# Mutating a nanobody against a Uma2 family endonuclease

The starting design is a nanobody (VHH) modeled against a Uma2 family endonuclease from Cytophagales. All structures and binding effects here are computed, and none has been tested experimentally.

Target sequence: MDDVIELTEAEILRGKPMPSRNHSILEGRLSHLILDQYESTFDVLTELDLDLIYGTAIPDICIYPKLTFNWEDDDIIKMTTPPITTIEILSPRQAYEVLASKIRKVYFPSGVQSAWIVMPSVKTVQLFLANDSVQYFRDSIFNDPVTGIELDLKTVFK

Starting nanobody: EVQLLESGGGEVQPGGSLRLSCAASGFTVSTYVMSWYRQAPGKQREWVSTIYLEGGTSYAESVKGRFTISRDNAKNTLYLQMSSLRAEDTAVYYCAAADVRVLGRKSRDYWGQGTLVTVKP

A model of the two together, with the target as the first chain:
Amino acid sequence: MDDVIELTEAEILRGKPMPSRNHSILEGRLSHLILDQYESTFDVLTELDLDLIYGTAIPDICIYPKLTFNWEDDDIIKMTTPPITTIEILSPRQAYEVLASKIRKVYFPSGVQSAWIVMPSVKTVQLFLANDSVQYFRDSIFNDPVTGIELDLKTVFK
Amino acid sequence: EVQLLESGGGEVQPGGSLRLSCAASGFTVSTYVMSWYRQAPGKQREWVSTIYLEGGTSYAESVKGRFTISRDNAKNTLYLQMSSLRAEDTAVYYCAAADVRVLGRKSRDYWGQGTLVTVKP
Repeated sequence: MDDVIELTEAEILRGKPMPSRNHSILEGRLSHLILDQYESTFDVLTELDLDLIYGTAIPDICIYPKLTFNWEDDDIIKMTTPPITTIEILSPRQAYEVLASKIRKVYFPSGVQSAWIVMPSVKTVQLFLANDSVQYFRDSIFNDPVTGIELDLKTVFK
Repeated sequence: EVQLLESGGGEVQPGGSLRLSCAASGFTVSTYVMSWYRQAPGKQREWVSTIYLEGGTSYAESVKGRFTISRDNAKNTLYLQMSSLRAEDTAVYYCAAADVRVLGRKSRDYWGQGTLVTVKP
């Protein structure tokens, strides 16, 4: 942690570093675990470019209600409708405070209702709620009281 | 047994208002993710609005600002208040309930029979 790793020009334009192996594994695994249980209720979108009222962002994973769309329609390049939930996986090159600040200053003011910070190095999920509640989950059943989504963290971090 | 019974549909003039109700039994409405969907003839079923476990709400862009979802926990009933109605709002409206606290199982959706809303030309 003594070295600061500079972002590439592409990463600066993207607004976050490229994902590490562990970040990528968890992004795929979380998306799978949520879809496997909740596909009839929620849509799970990854790497979605958000253009929200209070700022732009690309959360690792977004939870939406079931979306209605037609593949023949024009694509939506930047999503202006906030997700119910944002999920951010902390990467080695990314400061926790950058993610926490984005939650409080961009996501919640824009209408996001819950936000997760997944911390792989300590096998922990931090749950933020818009009512200023913050909870930590480790080696337990994770629960998001907004959506009701439940995950066994032993499965998430196996 | 989970049951959902919609009511309040009918014919209305453009610009008018209507309130749909969905009486629930077999569960408490605040413990499920509750939604309204609609389906016009020949079209796919489309999401309209959702109210989440702690009371937050979401709306489809086509209805935002015109429709309001709410629930009355004492009456165990979900509502959709519709205003500024337009011809494109004509559809059968469905109440849906999702059992989402289902660790290790798939979530289950329950549906009502639907109530018809017709906005006259």

Residues are numbered sequentially along each chain, without an antibody numbering scheme. The nanobody's CDR3 loop lies across two parts of the target: a helix and the residues after it (Asp36 to Phe42), and a strand around Glu150. CDR2 covers target Ile84, Gln113 and the Pro145 to Thr147 loop, while the framework rests against target Pro65 and Thr68. Each mutant is built on and compared with the baseline, the best design so far.

1. Y52L with L103G makes a far poorer predicted binder. In the baseline, Tyr52 of CDR2 rests on target Ile84, Gln113 and Val146, and Leu103 of CDR3 covers target Ile141 and Glu150 to Asp152. Both mutations remove packing surface, but the mutant cannot be placed reliably and their effects cannot be separated.

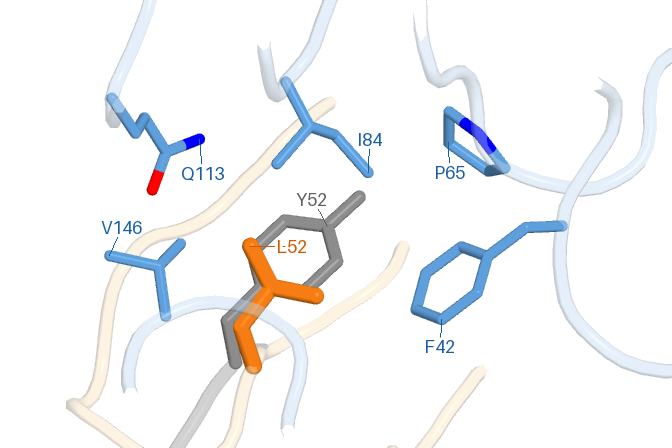
Y52L near target Ile84, Gln113 and Val146, with the old side chain gray, the new one orange and target residues blue. Throughout, dashed lines are the polar contacts of just the one model drawn; the description keeps to bonds found in a majority of the models.

2. With K106R, computed binding goes down sharply. Lys106 in CDR3 forms a salt bridge with target Asp36 and hydrogen bonds to its backbone. Arginine keeps the charge but has a broader tip, and with no dependable model of the complex, the loss is unexplained.

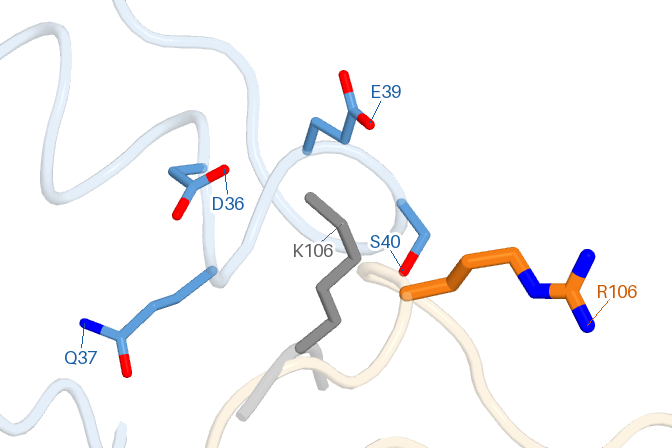
K106R overlaid on the baseline's pose, near target Asp36 and Glu39.

3. S58Y is predicted to bind far worse. The small Ser58 in CDR2 only grazes target Ile84 and Gln113. A tyrosine ring may be hard to accommodate there, though the mutant's placement is too uncertain to show this.

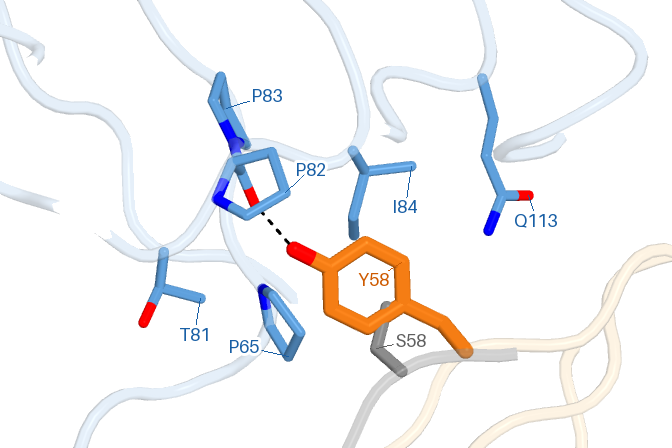
S58Y beside target Pro65, Ile84 and Gln113.

4. L103H greatly decreases predicted affinity. Leu103 lays a hydrophobic side chain against target Ile141 and Leu151, and its backbone bonds to target Glu150. No reliable complex emerges with histidine, whose flat, polar ring probably suits this patch poorly.

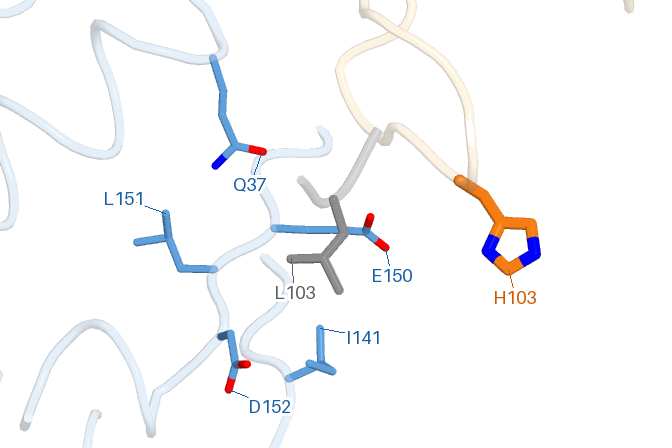
L103H overlaid on the baseline's pose, near target Ile141, Glu150 and Leu151.

5. V102T is a better predicted binder and becomes the baseline. Val102 in CDR3 packs against target Tyr38, whereas the similarly sized but polar threonine just brushes target Glu150. Nearby, nanobody Lys106 gains a salt bridge with target Glu39, so the benefit may come indirectly from how the loop settles.

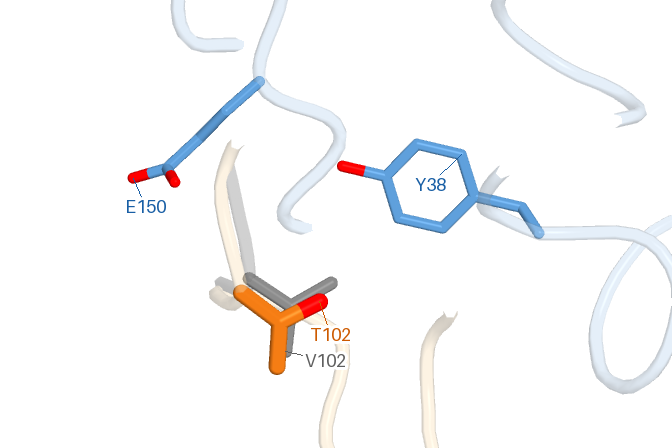
V102T with target Tyr38 and Glu150.

6. Pairing G56D with S58Y sends computed binding far down. Both CDR2 positions lightly touch target Gln113 in the baseline, and the mutant has no trustworthy pose. S58Y already did similar damage alone, so this says little about replacing the flexible Gly56 with a charged residue.

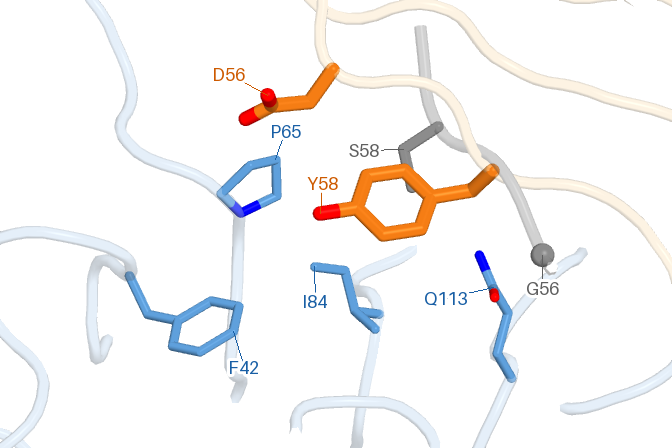
G56D and S58Y near target Pro65, Ile84 and Gln113.

7. V100G is predicted to bind much worse. Val100 in CDR3 sits against target Tyr38 and Gly148, linking the helix and strand regions, and its backbone bonds to that tyrosine. Glycine removes the side chain and adds flexibility, either of which could explain why no convincing complex is found.

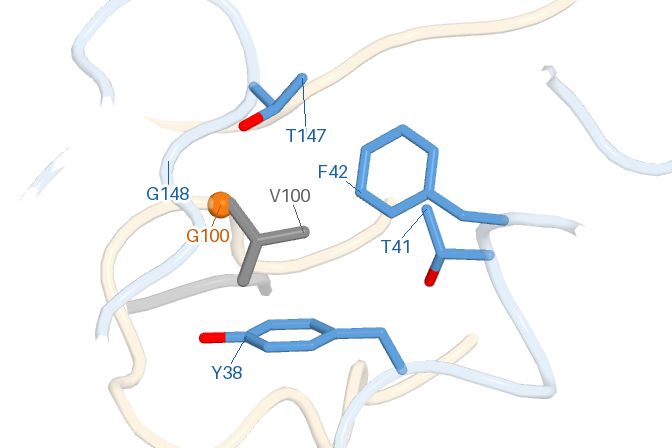
V100G overlaid on the baseline's pose, near target Tyr38, Phe42 and Gly148.

8. With R105K and D109L, predicted affinity increases, and both CDR3 mutations carry forward. Residue 105 skims target Gln37 before and after. Leu109 gives up aspartate's hydrogen bonds to target Ser40 and Thr41, keeping only light contact. Elsewhere, nanobody Val33 gains packing with target Thr147, nanobody Gln44 meets target Asn70, and nanobody Tyr37 bonds to the backbone of target Lys66, while some other contacts lapse. This suggests a favorable reseating, for which neither mutation can take sole credit.

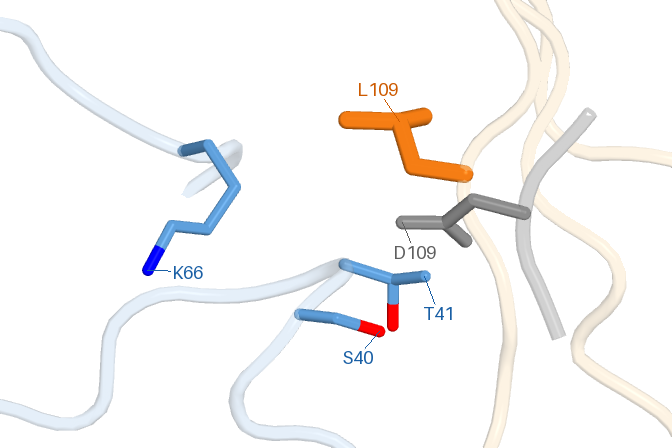
D109L beside target Ser40, Thr41 and Lys66.

9. S58Y on this new baseline gives a much poorer predicted binder. This time the ring can be placed: it contacts target Pro65 and Pro82 to Ile84, and bonds to the Pro82 backbone. However, nanobody Leu53 loses its packing against target Val146 and Thr147. The bulky ring appears to gain its contacts at the expense of CDR2's existing fit.

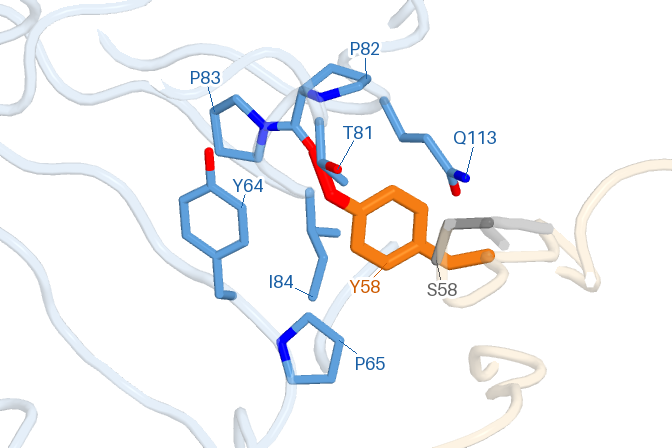
S58Y with target Pro65, Pro82, Pro83 and Ile84.

10. E54S plus A98Q lowers predicted affinity steeply. In CDR2, residue 54 shifts its contact from target Pro145 to Val146. In CDR3, Gln98 keeps alanine's packing against target Thr41 and adds hydrogen bonds to target Ser40 and Thr41. Yet the contacts that nanobody Val33, Tyr37 and Gln44 gained in mutant 8 disappear, perhaps outweighing the new bonds.

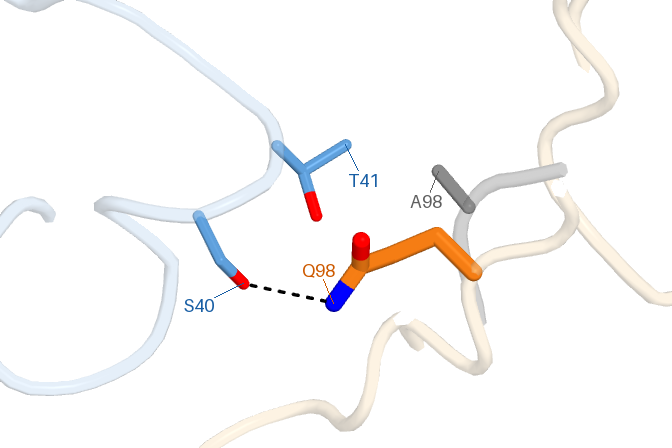
A98Q beside target Ser40 and Thr41.

11. The L53Y and L109F mutant is predicted to bind far worse. Leu53 fits against target Pro145 to Thr147, sharing a backbone hydrogen bond with target Val146. Tyrosine loses that bond and hardly touches the loop. Phe109 packs more closely than leucine against target Ser40 and Thr41, so position 53 is the likelier cause, although it is not tested alone.

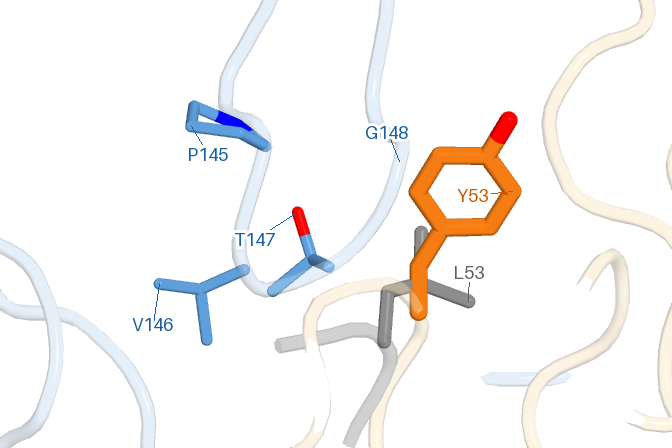
L53Y beside target Pro145, Val146 and Thr147.

12. Computed binding goes up with E54L and T102V, making this the baseline. Glu54 contacts target Pro145, while leucine also reaches target Val146, a sensible match for two nonpolar residues. T102V reverses the earlier mutation and restores packing against target Tyr38. Nanobody Leu103 also regains its backbone bond to target Glu150 and its contact with target Leu151. Either mutation, or both, could supply the gain.

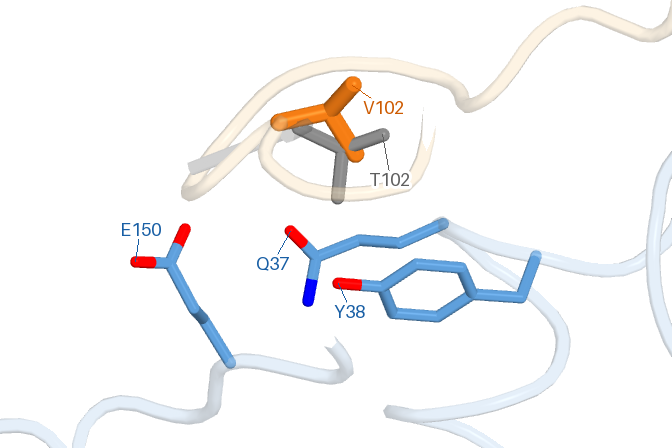
T102V with target Gln37, Tyr38 and Glu150.

13. D99E with K106R leaves predicted affinity about unchanged, and the baseline stays. Neither acid at CDR3 position 99 makes a lasting target contact, and Arg106 reproduces lysine's bonds to target Asp36. Arginine is therefore tolerated in this setting, and the contacts do not explain the contrast with mutant 2.

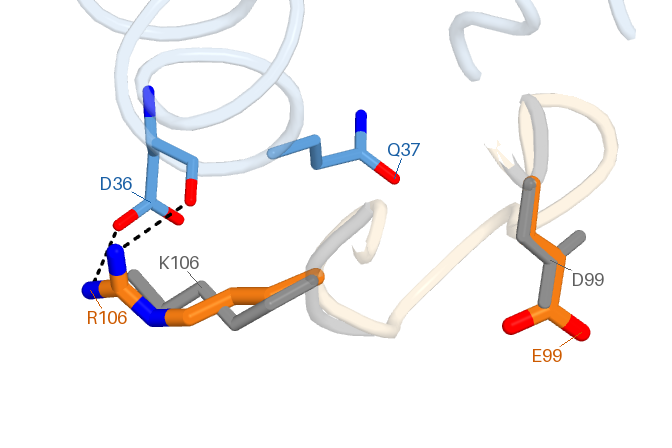
D99E and K106R with target Asp36 and Gln37.

14. R108G yields a far poorer predicted binder. Arg108 in CDR3 has only a glancing contact with target Thr41, too little to account for the drop or for the mutant's uncertain placement. Glycine may loosen the loop's shape.

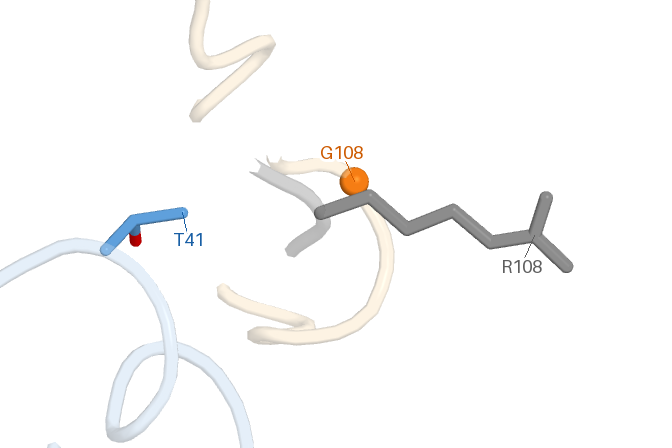
R108G overlaid on the baseline's pose, near target Thr41.

15. Y52I with L54M is predicted to bind worse. Ile52 keeps tyrosine's contacts with target Ile84 and Val146 and adds target Gln113, while Met54 touches the same residues as leucine. But nanobody Val33 loses packing with target Thr147, as does nanobody Leu53 with target Val146, suggesting a looser hold on that loop.

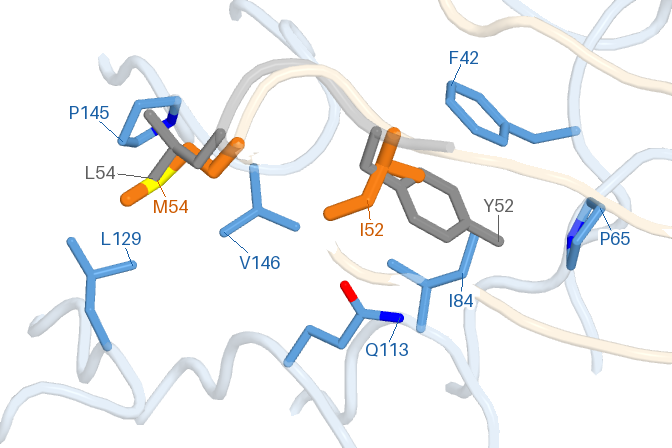
Y52I and L54M near target Ile84, Gln113, Pro145 and Val146.

The best design is mutant 12, a far better predicted binder than the start, with a confidently modeled interface. It carries E54L, R105K and D109L, and position 102 is back to valine.

Final nanobody: EVQLLESGGGEVQPGGSLRLSCAASGFTVSTYVMSWYRQAPGKQREWVSTIYLLGGTSYAESVKGRFTISRDNAKNTLYLQMSSLRAEDTAVYYCAAADVRVLGKKSRLYWGQGTLVTVKP

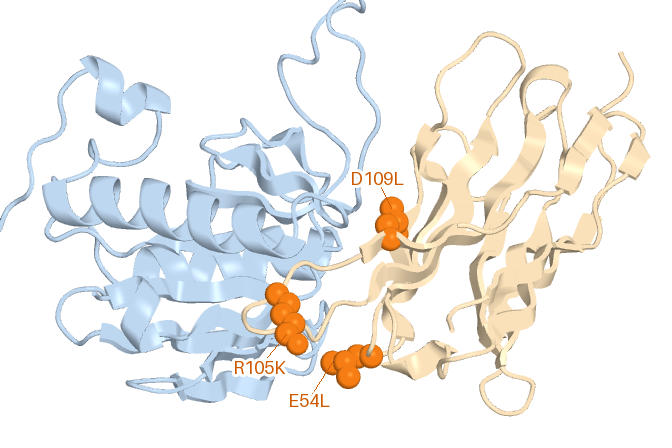
The final complex, with the target pale blue, the nanobody pale orange and the E54L, R105K and D109L side chains as orange spheres.

For this target, the predictions favor close hydrophobic packing supported by backbone hydrogen bonds. In CDR2, that means aromatic Tyr52 against target Ile84 and Val146, aliphatic Leu53 and Leu54 along the target's Pro145 to Thr147 loop, and a small serine at 58. In CDR3, they favor nonpolar Val100 between the target's helix and strand regions, Leu103 on target Ile141 and Leu151, and a positive charge at 106 facing target Asp36, with lysine the safer choice. Position 109 can do without aspartate's hydrogen bonds.

The predictions argue against glycine at nanobody positions 100 and 108, histidine at 103 and tyrosine at 58. Glycine at 103 and tyrosine at 53 also look risky, though each appears only alongside another mutation. Larger side chains that gain local contacts tend to fare poorly when the nanobody also loses packing on the target's Pro145 to Thr147 loop.